Reading a nanobody interface on a DUF6894 domain protein, one trial at a time

The surface in question belongs to a DUF6894 domain-containing protein from Rhizobium radiobacter. It is a mixed patch: strands present greasy side chains next to charged ones, and loops at the edges, one of them rich in glycine, offer exposed backbone. The binder is a nanobody, a single antibody domain that reaches its target mainly through three loops, CDR1, CDR2 and CDR3. Every structure and every binding effect described here was computed, and none was measured in a laboratory.

Target sequence: MPRYFFHVRDAEGLSVDTEGAMLSDDERACIEAVQAAREMLAEKILKNEVVDGAEFEVVRGDGVLVAKIPLKSVVRFE

Starting nanobody: QVQLVETGGGLVQPGGSLRLSCTASGFTGNAAPYTWYRQAPGKQRELVAVILTYNDETNYTDSVRGRFTISRDNTKNMVYLQMNSLKPEDTAVYYCNVNGDDSWGQGTQVTVSS

Predicted complex (target, then binder):
């Protein structure tokens, strides 16, 4: 199983995930990233914190950028 | 199986410089991330520096920012740590790691004393 890294970029810079997670494929990694983004957004809302355009950057263990997932993109506000 | 060999450590005076090298083998392609850790006697291993292969972005723990520089040579599967303005508190065994792998090398001892 490939290892995927879930880095968080915000206005202060990049918080690097040095551990990663073993996942079956890129699709699973994107699903996990969306879930992680929802959890982080929920935590920011509970703490009355600014989201500030934060995003997850999903990188596969061979160095390929798989996806960028803005926290704002994982919630609907119609 | 990932194998890691750290070299370049030694005894230096405060204000001195050292360049550490890490050779990583047993994996294919670009590892992401490459990291340096250090462990002083009686302390937990702590992150020192990281470089990401997909954009070459680097990050450092606050105590070494501006003094240490991580770099890599992708063609040789090597990562480096340039350590300038060394202080006694930098004394530790330094370890590299790739891709968050559970494998660790023997490390290289850095000792900074008068």
């Amino acid at each position: 199983m490939p290892r995927y890294f879930f880095h968080v970029r915000d206005a202060e810079g990049l918080s690097v995930d040095t551990e990663g997670a073993m996942l079956s494929d890129d699709e699973r990694a994107c699903i996990e990233a969306v879930q992680a983004a929802r959890e982080m957004l929920a935590e920011k809302i509970l703490k009355n914190e600014v989201v500030d355009g934060a995003e997850f950057e999903v990188v596969r263990g061979d160095g390929v950028l798989v996806a960028k997932i803005p926290l704002k993109s994982v919630v609907r506000f119609e | 199986q990932v194998q890691l060999v750290e070299t370049g450590g030694g005894l230096v005076q405060p204000g001195g410089s050292l360049r550490l090298s890490c050779t990583a083998s047993g994996f294919t392609g670009n590892a992401a991330p490459y990291t340096w850790y250090r462990q002083a006697p009686g302390k937990q291993r702590e992150l020192v520096a990281v470089i990401l292969t997909y954009n070459d972005e680097t990050n450092y723990t606050d105590s070494v920012r501006g003094r240490f520089t991580i770099s890599r040579d992708n063609t040789k599967n090597m990562v480096y740590l340039q350590m300038n303005s060394l202080k006694p508190e930098d004394t530790a065994v330094y370890y590299c790691n790739v891709n968050g792998d559970d494998s660790w090398g023997q490390g290289t001892q850095v000792t900074v004393s008068s």

Residues are numbered straight along each chain as shown, not by an antibody scheme. Both chains have a Glu57, so the owner is always stated.

In the starting model, CDR2 did much of the work. The binder's Tyr54 hydrogen-bonded to the target's Glu57 and packed against Val59 and Leu65. The binder's Glu57 formed a salt bridge with the target's Arg9 and packed on Leu14, while binder Asn59 hydrogen-bonded to the backbone of Leu14. Binder Leu52 lay against target His7 and Val16. In CDR1, binder Pro33 packed on target Phe5, and the backbone of Asn30 paired with that of Gly63. In CDR3, binder Asn99 packed on Phe5 and Gly61, its side chain bonded to the backbone of Gly61, and its own backbone bonded to Arg3.

Trial 1 made one mutation in the starting design, Tyr54Trp. Binding-wise, the Tyr54Trp variant was predicted to be impaired, so the starting design remained the current lead. Tyr54 had combined a hydrogen bond to the target's Glu57 with packing on Val59 and Leu65. The model gave no reliable placement for the tryptophan version. One inference is that the larger ring system, which lacks tyrosine's hydroxyl, suited this mixed spot less well.

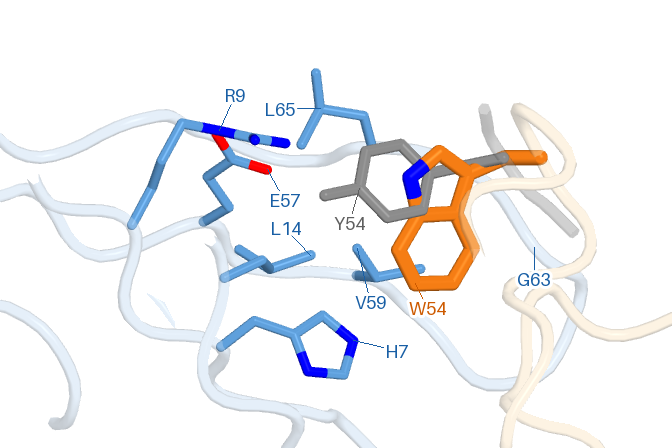
Close-up of Tyr54Trp laid onto the earlier design's pose, with the old side chain gray, the new one orange and target residues, including Glu57, Val59 and Leu65, in blue. The close-ups each come from a single predicted structure, whose polar contacts are dashed; the description keeps to bonds found in a majority of the models.

Trial 2 combined Tyr54Phe, Glu57Lys and Asn99Gly. Under these three mutations, the predicted affinity of the binder moved downward, and the starting design stayed in front. Phenylalanine keeps tyrosine's ring but not its hydroxyl, lysine reverses the charge that had paired with target Arg9, and glycine removes the side chain that had bonded to the backbone of target Gly61. Any of these could plausibly hurt. The likeliest problem is lysine's positive charge facing arginine's, but the trial cannot separate the three, and the variant's pose was too uncertain to help.

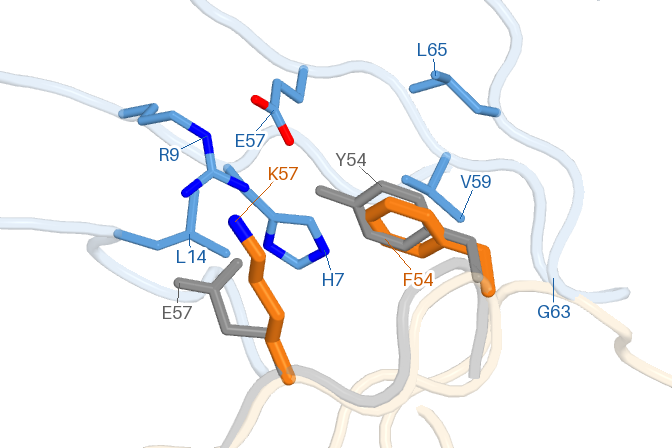
Close-up of Tyr54Phe and Glu57Lys laid onto the earlier design's pose, with target residues including Arg9, Leu14, Glu57 and Val59.

Trial 3 changed the starting design at three positions: Pro33Met, Tyr54Leu and Asn59Trp. The predicted outcome for binding was an improvement, and the triple mutant became the current lead. Met33 packed on target Thr18 as well as Phe5, and Trp59 packed on Val16 where Asn59 had bonded to the backbone of Leu14. Leu54, by contrast, kept only marginal contact with Gly63 and Leu65, and the bond to the target's Glu57 was gone. Elsewhere, Asn30 gained packing on Asp62, while Thr35 and Tyr37 lost their contacts with Thr18 and Leu52 lost Val16. Added nonpolar contact from Met33 and Trp59 may have outweighed the losses, though the mutations were not tested apart.

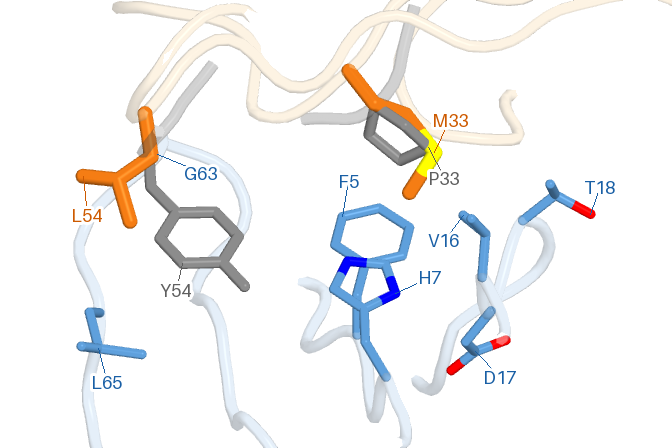
Close-up of Pro33Met and Tyr54Leu, with target residues including Phe5, Val16, Thr18 and Leu65.

Trial 4 took the current lead and applied Met33Pro, Trp59Asn and Gly100Asn, the first two restoring the original residues. Per the computation, this combination appeared to compromise binding severely, and the lead was kept. It gave up Met33's packing on Phe5 and Thr18 and Trp59's packing on Val16. That fits the idea that those side chains were useful, but Gly100Asn also put a bulkier residue where glycine had sat lightly against target Arg3 and Thr18. The blame cannot be divided.

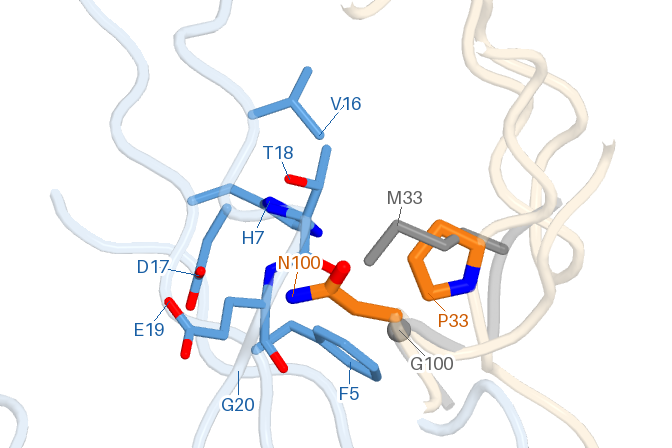
Close-up of Met33Pro and Gly100Asn laid onto the earlier design's pose, with target residues including Phe5, Asp17 and Thr18.

Trial 5 introduced Asn30Asp, Leu52Val and Glu57Tyr into the lead. Binding-wise, this variant was predicted to be far worse, and it was set aside. The binder's Glu57 had been in a salt bridge with target Arg9, which a neutral tyrosine cannot form. Leu52 had packed on His7, and valine is shorter; Asn30 had rested on Asp62, where aspartate brings a second negative charge. Loss of the salt bridge is a reasonable suspect, but only one of three.

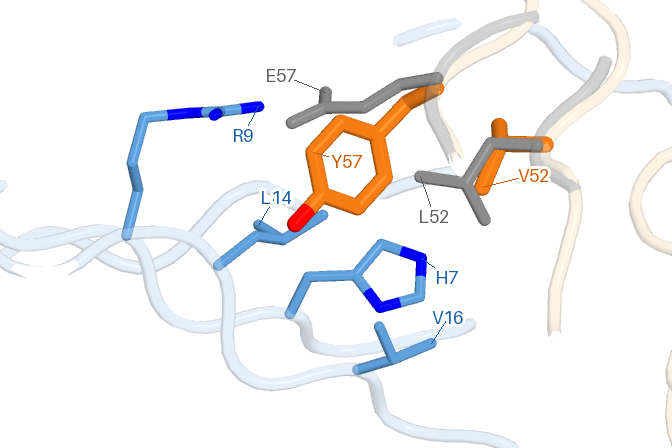
Close-up of Leu52Val and Glu57Tyr laid onto the earlier design's pose, with target residues His7, Arg9, Leu14 and Val16.

Trial 6 tested the binder's position 57 alone, with Glu57Arg. Under this mutation, the predicted affinity fell sharply, and the lead was unchanged. Here a single swap replaced the negative partner of target Arg9 with another positive side chain. Repulsion between like charges is the simplest inference.

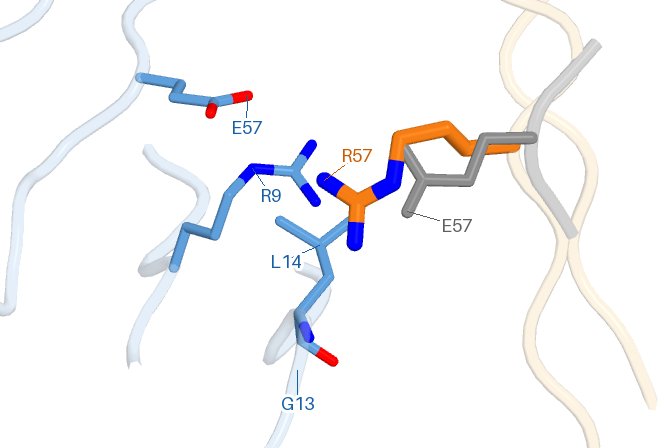
Close-up of binder mutation Glu57Arg laid onto the earlier design's pose, with target residues including Arg9 and Leu14.

Trial 7 made one CDR1 mutation in the lead, Ala32Tyr. The predicted outcome was a large decline, so alanine stayed. Ala32 packed on target Phe5 and Gly61, and its backbone hydrogen-bonded to the backbone of Gly61. Tyrosine is much larger, and its bulk may have been hard to fit while keeping the two backbones that close.

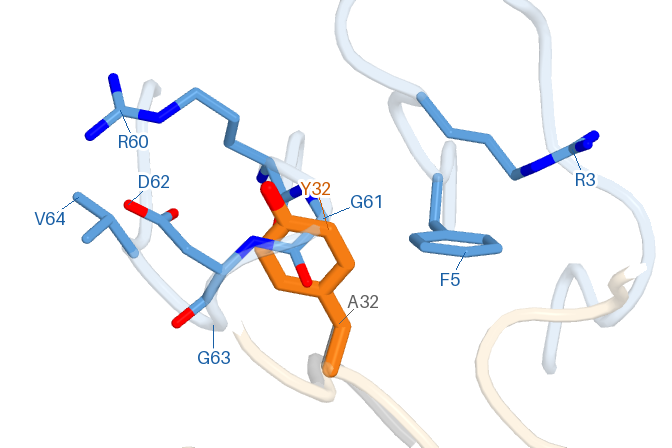
Close-up of Ala32Tyr laid onto the earlier design's pose, with target residues including Phe5, Gly61 and Asp62.

Trial 8 moved one residue along, with Ala31Asn in the lead. Per the computation, this mutation appeared to weaken binding greatly, and it was not carried forward. Ala31 had only grazed the target's Gly61, Asp62 and Gly63. Asparagine is larger and more polar, but such light contacts do not really explain so large a predicted loss.

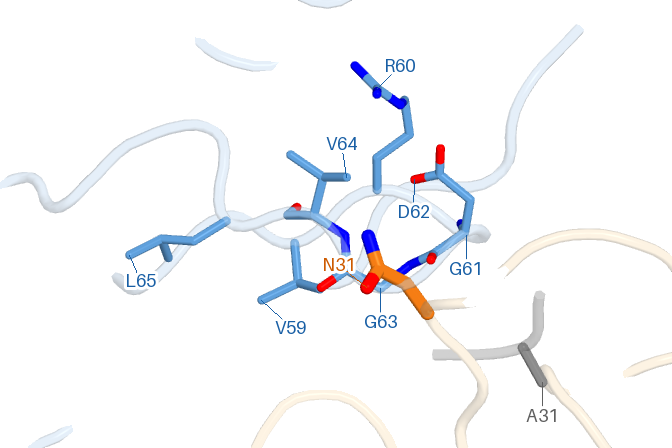
Close-up of Ala31Asn laid onto the earlier design's pose, with target residues including Gly61, Asp62 and Gly63.

Trial 9 tested Asn30Phe in the lead. Binding-wise, this variant was predicted to be heavily impaired, and Asn30 was retained. Asn30 had packed on target Asp62, in the glycine-rich loop. A large aromatic ring may simply be too bulky beside that loop.

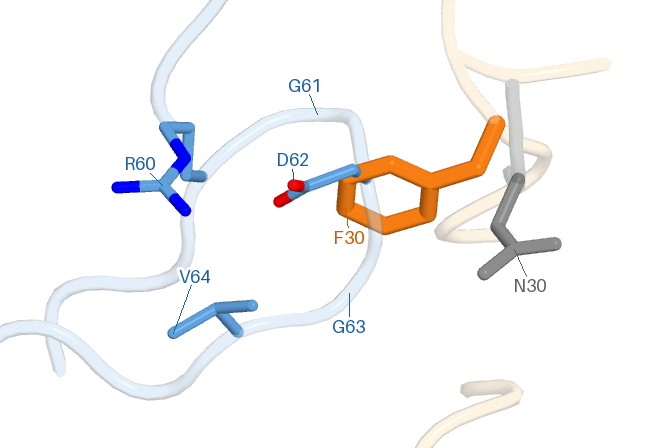
Close-up of Asn30Phe laid onto the earlier design's pose, with target residues including Gly61, Asp62 and Gly63.

Trial 10 placed a lysine in CDR2 of the lead, through Thr53Lys. Under this mutation, the predicted affinity dropped a long way, and the lead stood. Thr53 had made only slight contact with target Gly63. Lysine is longer and charged, yet the contacts offer no clear reason for the size of the drop.

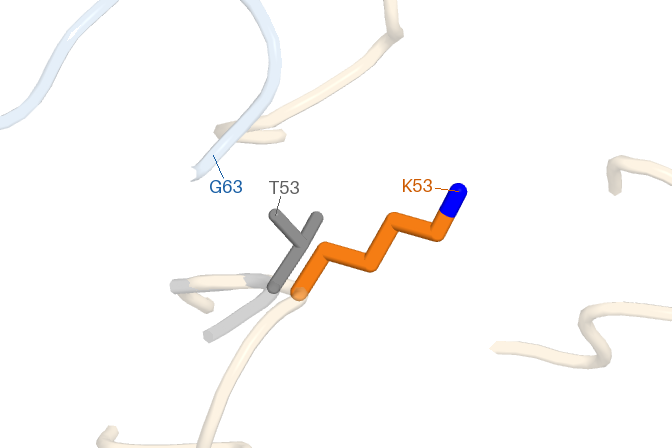
Close-up of Thr53Lys laid onto the earlier design's pose, with target residue Gly63.

Trial 11 turned to CDR3, with Asn99Glu in the lead. The predicted outcome was a large decline, and asparagine remained. Its side chain had bonded to the backbone of target Gly61 and packed on Phe5, while its backbone bonded to Arg3. Glutamate is longer and negatively charged, which may have disturbed this compact arrangement, although no dependable pose showed how.

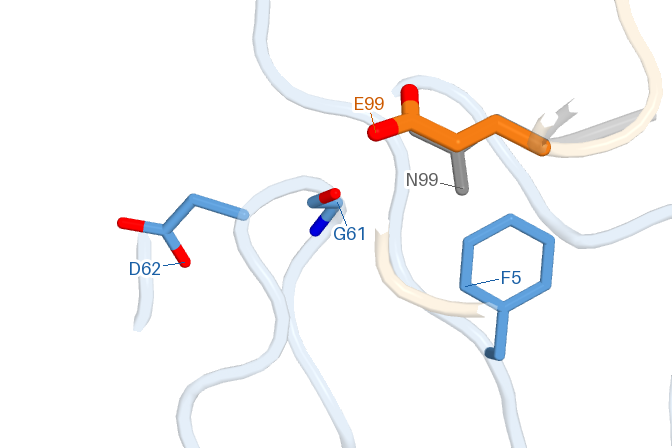
Close-up of Asn99Glu, with target residues Phe5, Gly61 and Asp62.

Trial 12 made the single mutation Leu54Tyr, bringing back the original residue while keeping Met33 and Trp59. Per the computation, it appeared to boost binding by a wide margin, and this variant became the current lead. Leu54 had scarcely met Gly63 and Leu65; Tyr54 again hydrogen-bonded to the target's Glu57 and packed on Val59 and Leu65. The model lost Asn30's packing on Asp62 and Asn99's backbone bond to Arg3, yet still came out far ahead. Tyrosine plausibly wins because it offers an aromatic face and a polar hydroxyl together.

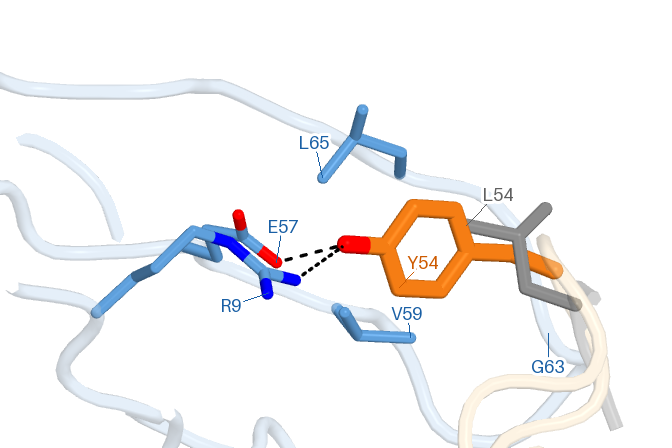
Close-up of Leu54Tyr, with target residues including Glu57, Val59 and Leu65.

Trial 13 made the binder mutation Glu57Gln in the new lead. Binding-wise, the variant was predicted to be far worse, and glutamate was kept. Glu57 paired with target Arg9 and packed on Leu14. Glutamine is nearly the same size but uncharged, so the result points to the negative charge itself.

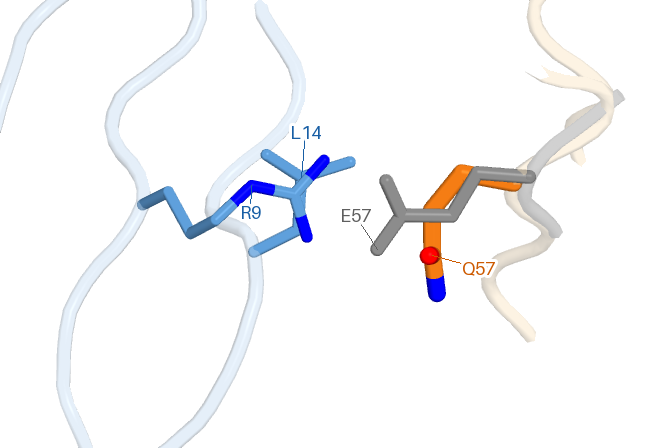
Close-up of binder mutation Glu57Gln, with target residues Arg9 and Leu14.

Trial 14 returned to CDR1 with Asn30Tyr. Under this mutation, the predicted affinity moved sharply downward, and the lead held. Asn30 now only skimmed target Gly61 and Asp62. Tyrosine has a hydroxyl that phenylalanine lacks, but it fared no better in kind, which again suggests that a large ring is unwelcome here.

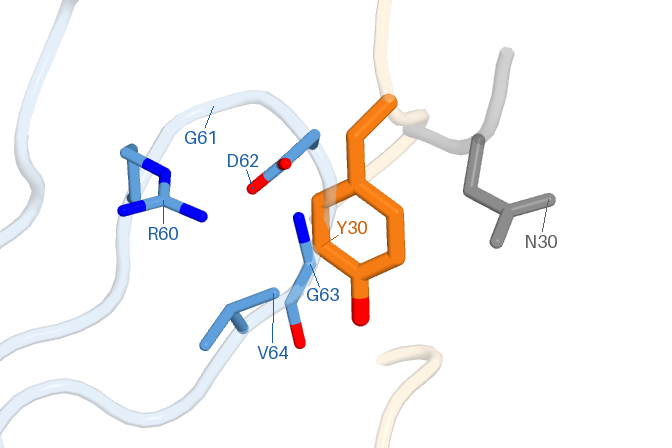
Close-up of Asn30Tyr laid onto the earlier design's pose, with target residues including Gly61, Asp62 and Gly63.

Trial 15 combined Met33Thr, Glu57Gly and Asn99Leu. The predicted outcome was a large decline, and none of the three was adopted. Threonine is smaller than the methionine that had packed on Phe5 and Thr18, glycine cannot pair with Arg9, and leucine cannot hydrogen-bond through its side chain to the backbone of Gly61. Losing the charge at binder position 57 probably contributed, but the shares are unknown.

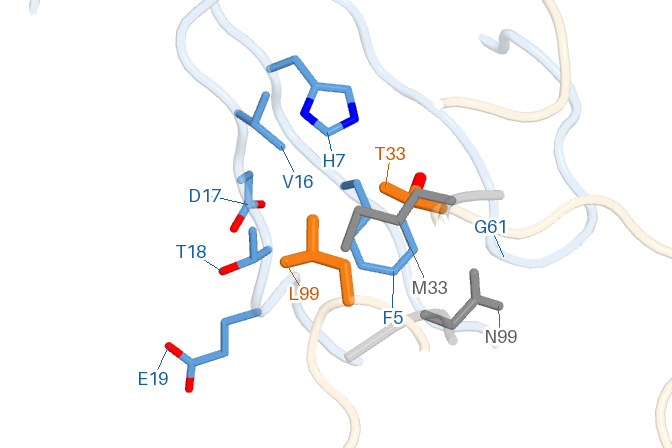
Close-up of Met33Thr and Asn99Leu laid onto the earlier design's pose, with target residues including Phe5, Thr18 and Gly61.

Trial 16 made one mutation in the lead, Met33Gln. Per the computation, it appeared to improve binding, and it was carried forward. Gln33 kept the packing on target Phe5 and added hydrogen bonds to His7 and to the backbone of Asp17 and Thr18, in place of Met33's packing on Thr18. Asn99's backbone bond to Arg3 also returned. A side chain long enough to reach and polar enough to bond seems to suit this spot.

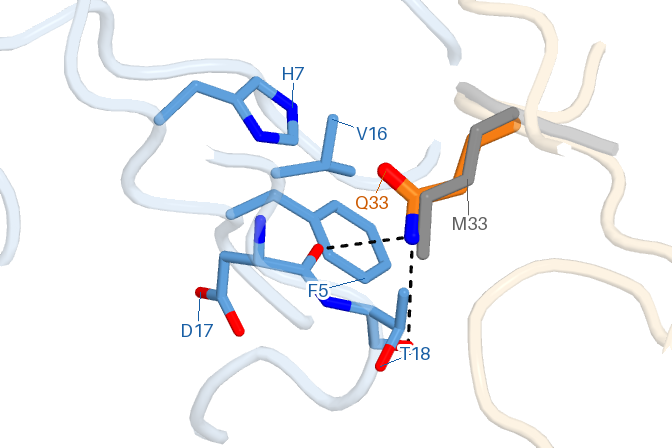
Close-up of Met33Gln, with target residues Phe5, His7, Val16, Asp17 and Thr18.

The best design overall was this last one. It differs from the start by Pro33Gln and Asn59Trp, and its predicted binding is far better.

Final nanobody: QVQLVETGGGLVQPGGSLRLSCTASGFTGNAAQYTWYRQAPGKQRELVAVILTYNDETWYTDSVRGRFTISRDNTKNMVYLQMNSLKPEDTAVYYCNVNGDDSWGQGTQVTVSS

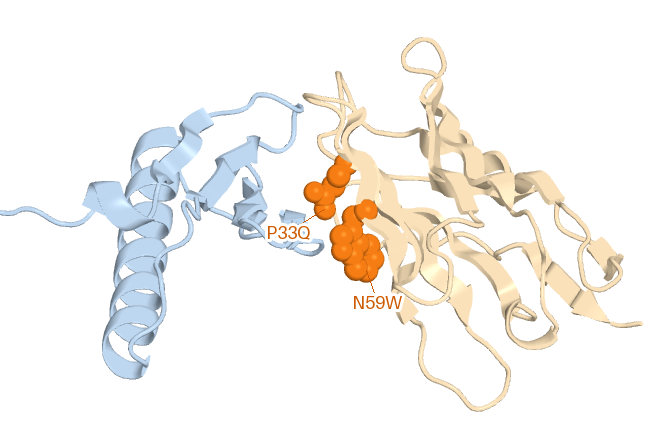
The whole final complex, with the target pale blue, the binder pale orange and the side chains that differ from the start shown as orange spheres.

What does this target want from a binder? The predictions favor a negative charge opposite Arg9, supplied by the binder's Glu57: two single mutations, to arginine and to glutamine, were both heavily penalized. They favor tyrosine at binder position 54, where it can bond to the target's Glu57 and pack on Val59 and Leu65; tryptophan did worse, and leucine far worse once tested alone. At position 33, they favor a fairly long side chain that covers Phe5, with glutamine's added hydrogen bonds to His7 and the Asp17–Thr18 backbone better still.

Trp59 packing on Val16 is probably helpful, though it was never tested alone. Leu52 against His7 is worth keeping, with similar doubt. Near the glycine-rich loop, the predictions favor compact residues: alanine at 31 and 32, and asparagine at 30 rather than a large aromatic. Asn99 is best left alone, since it bonds to Gly61 and Arg3 and glutamate there was costly. Above all, avoid placing positive charge by Arg9 or bulk against the Gly61–Gly63 loop, and treat even lightly touching positions such as Thr53 with care.